The target is the flagellar secretion chaperone FliS, from Actinomycetota.

Target sequence: MYAQPQQFYRQQAAQTASPAQLVLMLYNGALAEIARAGRGLAATPVDLEDVNDCLGRAQAIVTELAVTLDHERGGKVAANLAALYDFCIDRLVTANVTKSADGLDDVAQVLVGLRDAWEQACVNTAPVAAVTG

Starting minibinder: MSIKELLKEVQEDFEIFAEGVQEVKEEILKGPIDLDELEEKIDKAFERVLEKLGVDYDEEDEELYAVMKDELYEAYEEKKAA

In silico complex, binder last:
Amino acid sequence: MYAQPQQFYRQQAAQTASPAQLVLMLYNGALAEIARAGRGLAATPVDLEDVNDCLGRAQAIVTELAVTLDHERGGKVAANLAALYDFCIDRLVTANVTKSADGLDDVAQVLVGLRDAWEQACVNTAPVAAVTG
Amino acid sequence: MSIKELLKEVQEDFEIFAEGVQEVKEEILKGPIDLDELEEKIDKAFERVLEKLGVDYDEEDEELYAVMKDELYEAYEEKKAA
């Protein structure tokens, strides 16, 4: 009986991470999987099983980010986030189906932009944007 | 709207949220406030954030509200312990 096999963030809750820290960990987790997939796609020979696993995990993480949005009550911000997450998921699925790194940089740029803004906005009093640009 | 424009809009929205959080953090640092004052300041700051974002208050953005509360209660407890 599966309780919650894709609940990657359940581990974070056991560490008593705040809601903001959980979101940050999800962004960082997705980015790590995308970077690993990109390296796997550039390898000779390509490890297709590892690439499939990495892109699948990245897709699951972005899906979890999307599911936590309250689309009925979230207004414009939630709608814009949902559109960005939909874009990322579409590109991750396409990369996995075609076994091509095309589009992965675009996904990474979106997720880095969201992560950096979120971390600066919410996570702590420590400087988040030590490097501009 | 392009994906770059959507990202920029969300980044600006997060900046508005950050300003609300920082506003209350500065009040915490200025001097002693009790929990009732903290809760009032959080609620008012979040209302201003929602107004600037152009969204209805109600229970929309419950995750953002929870994030704001957690950050500010943490800052409050850190100041009290110092």
């Amino acid at each position: 009986m599966y309780a919650q096999p894709q609940q990657f963030y359940r581990q974070q809750a056991a560490q008593t991470a705040s809601p903001a820290q959980l979101v940050l960990m999800l962004y960082n987790g997705a980015l790590a999987e995308i970077a690993r997939a990109g390296r796997g796609l550039a390898a000779t020979p390509v490890d297709l099983e590892d690439v499939n696993d990495c892109l699948g995990r990245a897709q699951a993480i972005v899906t979890e980010l999307a599911v936590t949005l309250d689309h009925e009550r979230g207004g414009k911000v939630a709608a814009n986030l949902a559109a960005l997450y939909d874009f990322c998921i579409d590109r991750l699925v396409t990369a996995n189906v075609t076994k091509s790194a095309d589009g992965l940089d675009d996904v990474a740029q979106v997720l880095v932009g969201l992560r950096d803004a979120w971390e600066q906005a919410c996570v702590n009093t420590a400087p988040v944007a030590a490097v501009t640009g | 709207m392009s994906i770059k424009e959507l990202l920029k809009e969300v980044q600006e929205d997060f900046e508005i949220f950050a300003e609300g959080v920082q506003e209350v953090k500065e009040e915490i640092l200025k001097g002693p406030i009790d929990l009732d004052e903290l809760e009032e300041k959080i609620d008012k700051a979040f209302e201003r954030v929602l107004e600037k974002l152009g969204v209805d208050y109600d229970e929309e953005d419950e995750e953002l509200y929870a994030v704001m509360k957690d950050e500010l209660y943490e800052a409050y407890e850190e100041k009290k312990a110092a």

All structures and outcomes here are computed predictions rather than measurements, and real binding may differ.

## Round 1

Would you expect L7→I + E63→A + D70→E to destabilise the binder–target complex? Yes, the predicted complex is likely destabilised. In the starting binder, L7 on helix 1 rests against the target's L84, G113 and L114, while on helix 3, E63 grazes target T68 and D70 meets target P19. The variant has no reliable placement. Isoleucine branches closer to the backbone than leucine and may fit poorly, but any of the mutations could be responsible.

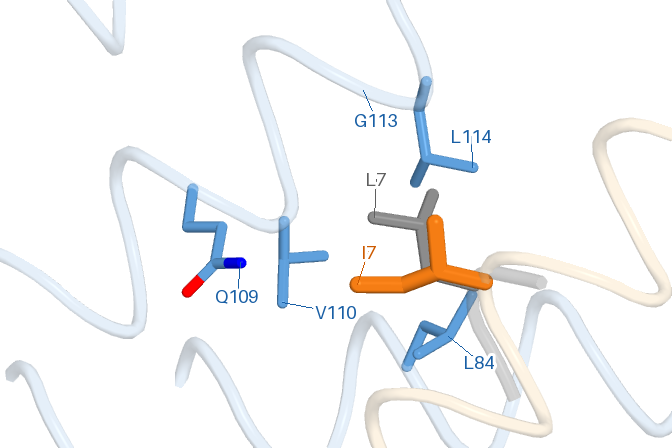
L7→I near target L84, G113 and L114, with the old side chain gray, the new one orange and target residues blue. These views use one predicted model apiece and draw its polar contacts as dashes; a bond that most other predictions lack is treated as absent in the text.

## Round 2

Tighter or looser binding after V10→I? Looser, the prediction says. The binder's V10, on helix 1, nestles among target N80, L81, L84 and L114, and with isoleucine the binder cannot be placed with confidence. The side chain stays hydrophobic and grows by just one carbon, which suggests this site has little spare room.

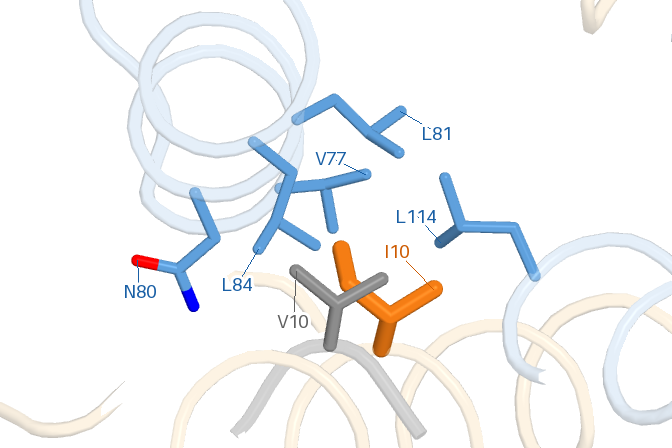
V10→I among target N80, L81, L84 and L114.

## Round 3

How would you rate L7→R + V55→I as a modification to binding? Most likely harmful, as modelled. Arginine brings a charge to the binder position facing the target's nonpolar L84, G113 and L114, while the loop residue V55 only brushed target G75. No trustworthy binding arrangement emerges. A charge on that greasy patch is a plausible cause, though it is not tested alone.

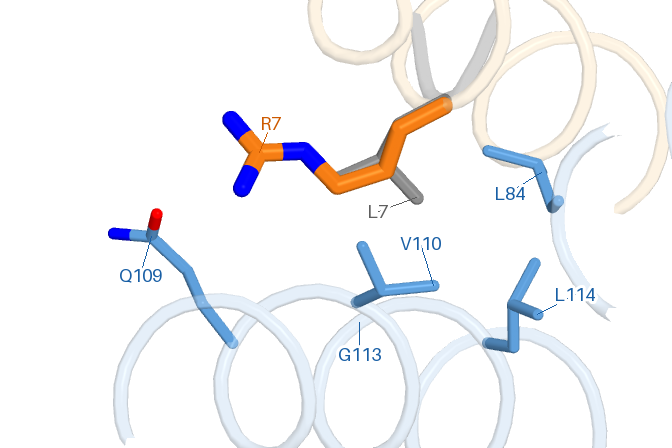
L7→R beside target L84, G113 and L114.

## Round 4

Is the L6→R + E74→Q variant worse at binding than the running best? No, it is predicted to be better, and both mutations are kept. On the binder's helix 1, L6 lay against target N80 and L84. Arginine preserves that packing, extends it to A83 and hydrogen-bonds to N80, its long stem and polar tip suiting a mixed surface. On helix 3, Q74 reaches target A14, where E74 had no lasting contact. Either mutation may contribute.

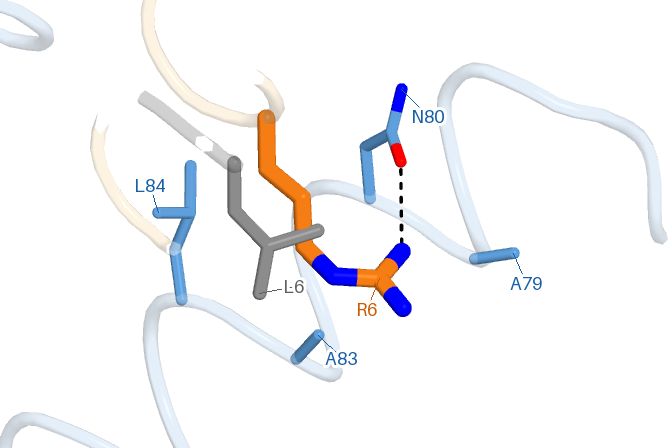
L6→R alongside target N80, A83 and L84.

## Round 5

If we swap in E62→D, does the binder hold onto the target any differently? Not really; the predicted hold is much as before, so E62 stays. This helix 3 residue formed a salt bridge with target R73 in the starting design, but has no persistent partner in the running best. The shorter aspartate keeps the charge and only skims R73, so little seems to be at stake.

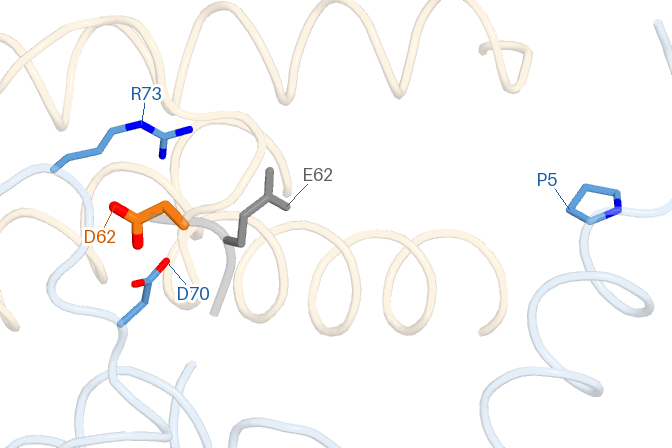
E62→D near target R73.

## Round 6

Would you expect R6→P + L7→I + E62→N to destabilise the complex? Yes, severely, according to the prediction. The binder's R6 and L7 covered the target around N80, L84 and L114, while E62 was free. The variant finds no dependable position. Proline lacks arginine's hydrogen-bonding tip and tends to break helices, making it a strong suspect, although L7→I also featured in an earlier setback.

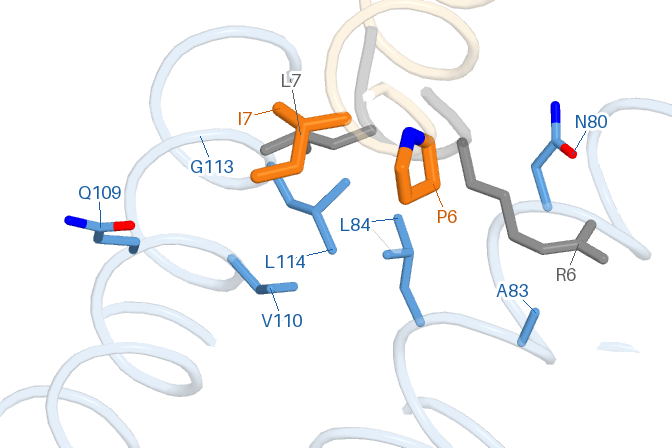
R6→P and L7→I facing target N80, A83, L84 and L114.

## Round 7

Tighter or looser binding after E71→L + Y73→M + A75→V? Tighter, as computed, and this becomes the running best. All three lie on the binder's helix 3. E71 only grazed target C122 and V123, whereas leucine settles against C122, which the binder's F17 now releases. M73 gives up tyrosine's contact with target Y9, and position 75 stays off the target. A nonpolar partner for C122 may explain the gain, but no mutation is isolated.

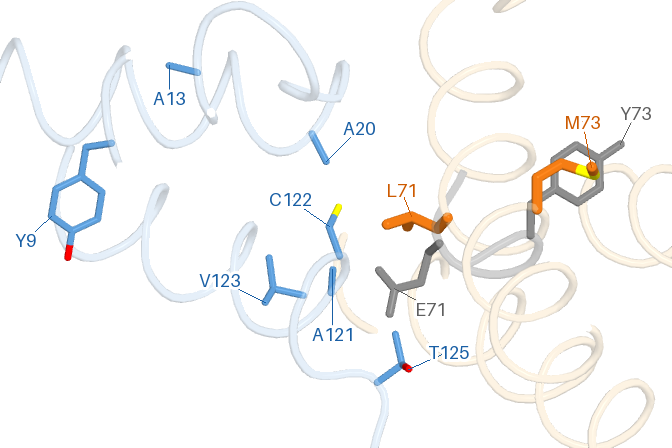
E71→L and Y73→M with target Y9, C122 and V123.

## Round 8

How does D13→L + E59→L + L71→F rate as a change to binding? Very harmful, the prediction suggests. On the binder's helix 1, L13 meets target V77 just as aspartate did, but in the loop, L59 loses glutamate's contact with target R73. F71 trades target C122 for A20, W118 and T125. Meanwhile, the binder's L53 and L64 come away from target V77 and W118, so the bulky ring may gain contacts at the expense of the wider fit.

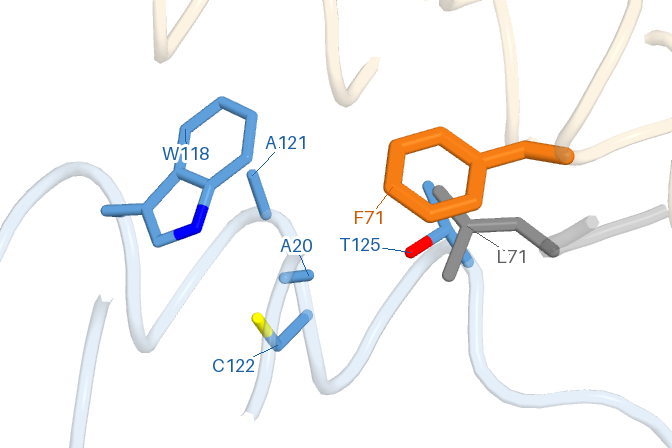
L71→F among target A20, W118, C122 and T125.

## Round 9

Is the A18→G variant worse at binding than the running best? No, its predicted binding is better, and it is carried forward. On the binder's helix 1, A18 sat against target A121, which glycine scarcely reaches. Binder F17 gains contact with target W118, while binder E59 slips from target R73. Glycine usually weakens a helix, but removing the methyl group may let this one settle more comfortably against the target.

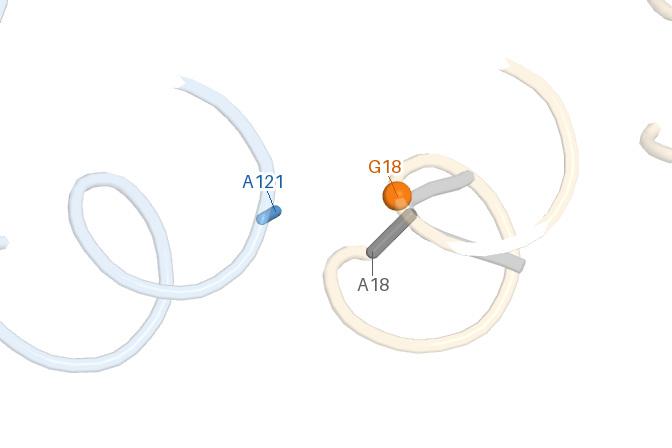
A18→G opposite target A121.

## Round 10

With E59→K + L64→D, does the binder hold on any differently? Yes, it is predicted to lose much of its hold, and it sits in a different orientation. The binder's E59 lightly touched target R73 and G74, and L64, on helix 3, leaned on target W118. Neither replacement keeps a regular contact. Aspartate is a poor substitute for leucine against an aromatic ring, and lysine may also be repelled by R73.

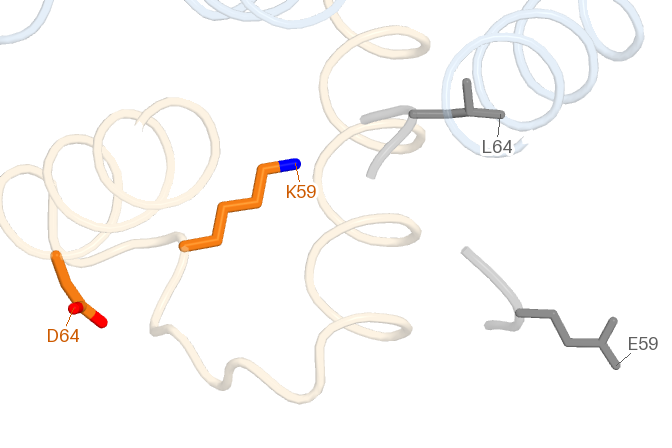
L64→D and E59→K, with the old binder laid onto the new pose and no target residue close enough to draw.

## Round 11

Would you expect L53→M + E59→N to destabilise the complex? No, the modelled complex is likely stabilised, and both mutations stay. In the binder's loop, neutral N59 rests against target R73, which glutamate had only skimmed. On helix 2, M53 exchanges leucine's packing against target V77 for a faint touch of K76 and V77. With one contact firmer and another weaker, the source of the gain is unclear.

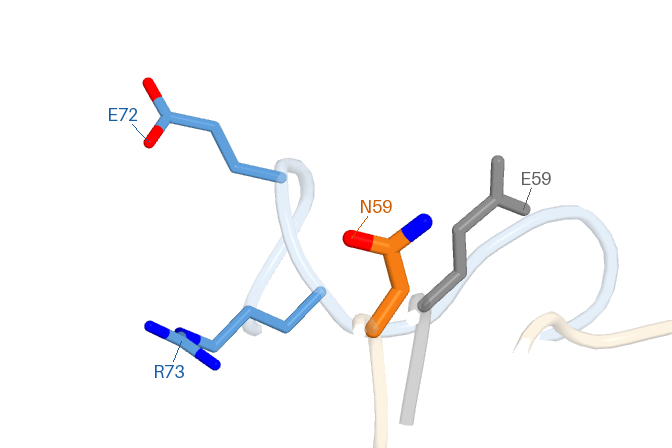
E59→N beside target E72 and R73.

## Round 12

Tighter or looser binding after R6→I + E12→N + F14→Q? Looser, by prediction. On the binder's helix 1, I6 still meets target N80 and L84, but loses A83 and the hydrogen bond to N80. Q14 retains target A117 and W118 and bonds to the W118 backbone, yet misses L81, which phenylalanine reached. Position 12 stays off the target, and binder Q22 leaves target T125. The new hydrogen bond apparently cannot repay these losses.

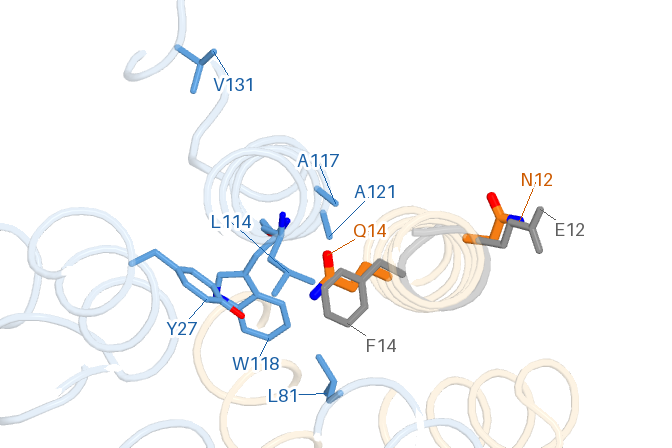
F14→Q and E12→N, with target L81, A117 and W118.

## Round 13

How would you rate V21→S + L71→Y? Most likely harmful to predicted binding. On the binder's helix 1, serine drops valine's slight contact with target A121. L71 fitted against target A20 and C122, but tyrosine merely brushes C122 and V123. Binder V10 and Q22 also lose target L84 and T125, respectively. Both aromatic replacements at 71 hint that leucine fits better, though each came with other mutations.

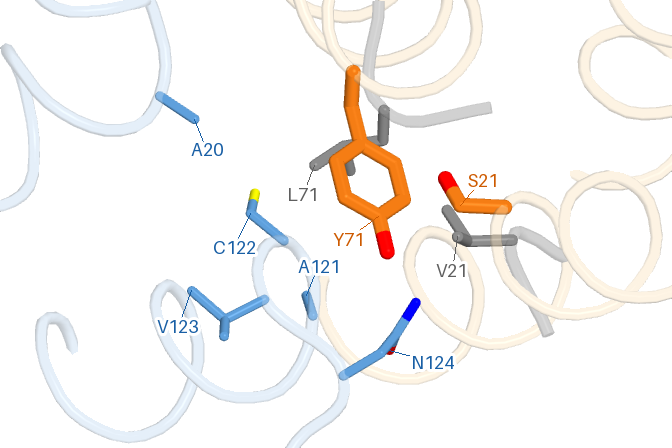
L71→Y and V21→S near target A20, A121, C122 and V123.

## Round 14

Is the E19→K + L64→Y variant worse at binding than the running best? No, they are comparable in the prediction, and the running best stands. The binder's position 19, on helix 1, engages nothing on the target with either charge. Y64 lies against target W118 as leucine did, suggesting that an aromatic ring can supply the nonpolar surface needed here.

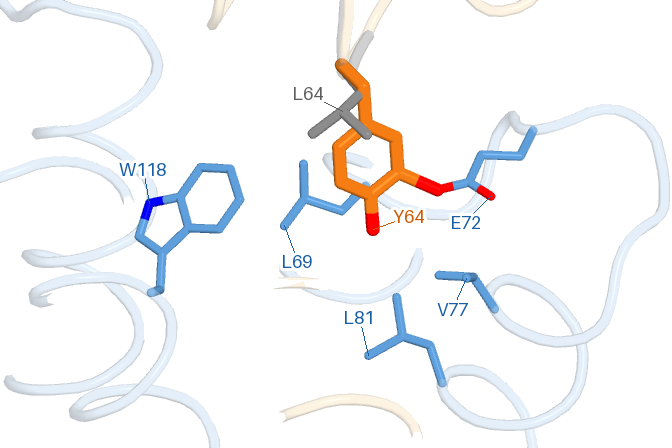
L64→Y near target V77, L81 and W118.

## Round 15

If we swap in L64→E, does the binder's grip change? Yes, the computed grip is far weaker. Glutamate abandons target W118 and only grazes V77, the binder shifts, and its Q22 loses target T125. This single mutation isolates position 64. With leucine and tyrosine accepted and both acids faring badly, W118 appears to need a hydrophobic partner here.

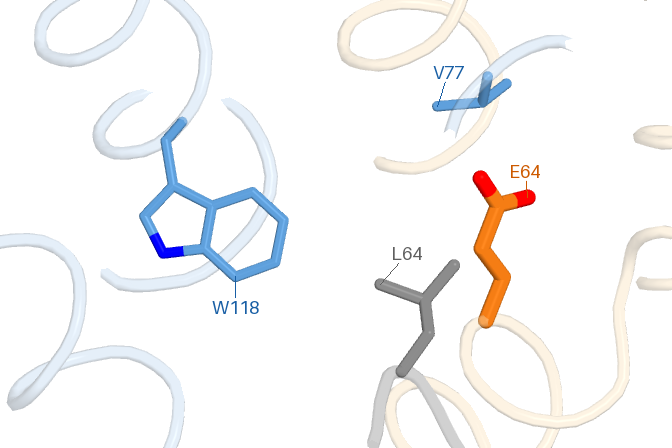
L64→E with target V77 and W118.

## Round 16

Would you expect E15→K to destabilise the complex? No, predicted stability likely stays the same, and the mutation is not kept. E15, on the binder's helix 1, had only a glancing contact with target V128, and lysine has no consistent partner. Binder Q22 again parts from target T125, so neither peripheral contact seems to matter much.

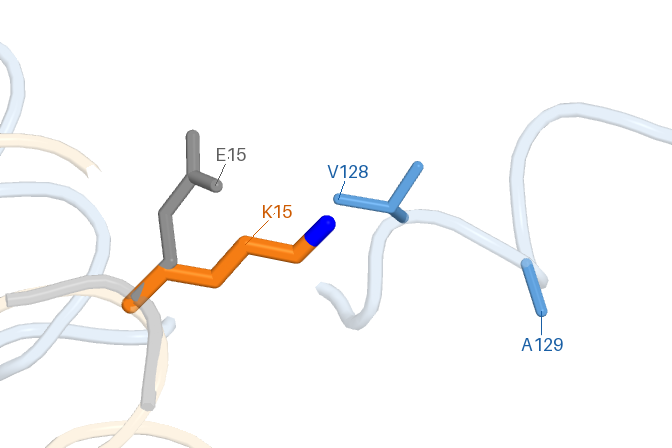
E15→K near target V128 and A129.

## Round 17

Tighter or looser binding after I3→V + F17→Y? Neither, really, in the prediction, so the running best is unchanged. On the binder's helix 1, the smaller V3 keeps target F87 but loses L84, while Y17 adds target C122 to its W118 contact. Binder K25 gains a hydrogen bond to the target's T125 backbone, but Q11 loses its bond to the G113 backbone, and V10 and Q22 release target L84 and T125. Gains and losses may simply cancel.

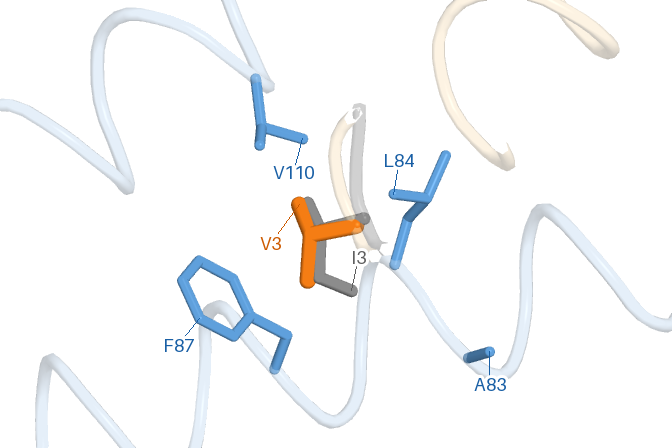
I3→V beside target L84 and F87.

## Round 18

How does M1→F + R6→H + D70→E rate as a change to binding? Most likely harmful, as modelled. At the binder's tip, F1 loses methionine's light touch on target N80. H6 keeps the hydrogen bond to N80 and the contacts with target A83 and L84, but no longer lies along N80. E70 adds target S18 to P19, and the binder shifts. These modest contact changes do not clearly explain the decline.

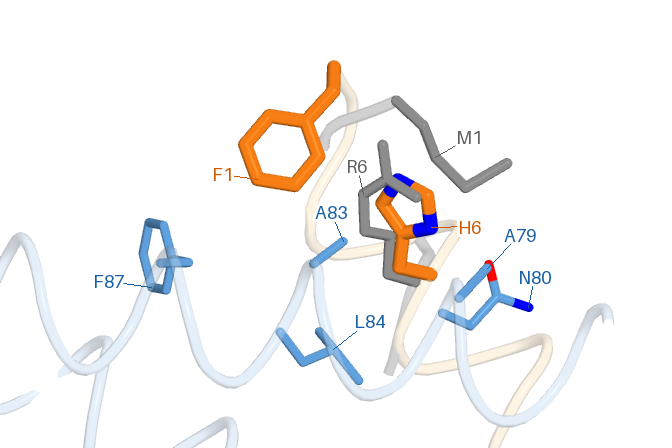
R6→H and M1→F near target N80, A83 and L84.

## Round 19

Is the V55→E + E60→G + D61→N variant worse at binding than the running best? No, it is predicted to bind better, and it takes over. All three positions are in the binder's loop. V55 hardly reached target G74, whereas glutamate lies along G75, K76 and V77 and hydrogen-bonds to the backbone of K76 and V77. These residues begin a target helix, where free backbone NH groups welcome a carboxylate. G60 and N61 shed faint contacts around target R73. E55 is the likeliest contributor, though it is not tested alone.

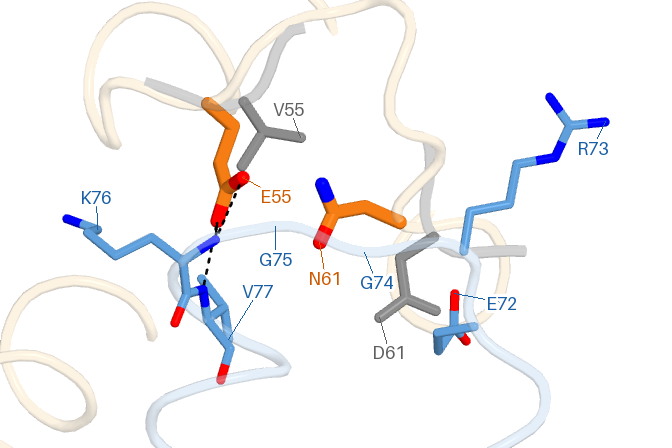
V55→E and D61→N by the target's R73 to V77 stretch.

## What the predictions favor

The round 19 design is the overall best, with a confidently modelled interface and far better predicted binding than the start. It carries L6→R + A18→G + L53→M + V55→E + E59→N + E60→G + D61→N + E71→L + Y73→M + E74→Q + A75→V.

Final minibinder: MSIKERLKEVQEDFEIFGEGVQEVKEEILKGPIDLDELEEKIDKAFERVLEKMGEDYDNGNEELYAVMKDLLMQVYEEKKAA

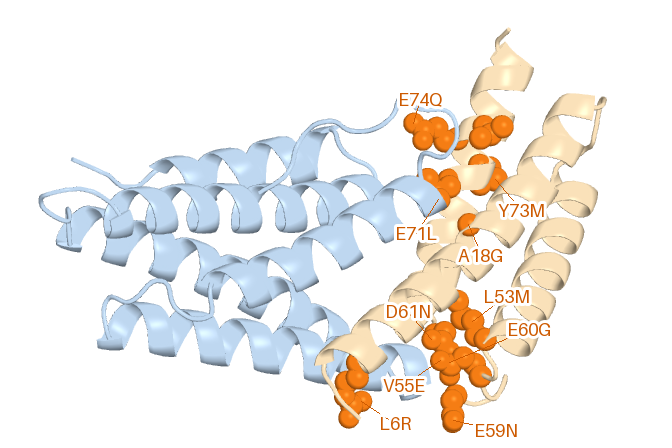
The final complex, with the target pale blue, the binder pale orange and side chains that differ from the start as orange spheres.

The predictions favor a closely fitted hydrophobic face on the binder's helix 1, where I3, L7, V10 and F14 cover the target's L81, L84, F87, L114, A117 and W118. Position 10 prefers valine even to isoleucine, and glycine beats alanine at 18. On helix 3, L64, V67 and L71 cover target W118, A20 and C122, with leucine or tyrosine acceptable at 64.

Polar side chains are favored where they find partners around this core: binder R6 and E9 with target N80, Q11 with the target's G113 backbone, and E55 with the backbone of target K76 and V77.

The clearest things to avoid are an acid at binder position 64 and extra bulk at 10. Replacing R6, L7 or F14, or putting an aromatic ring at 71, also looks unfavorable, although that evidence comes only from combined mutations.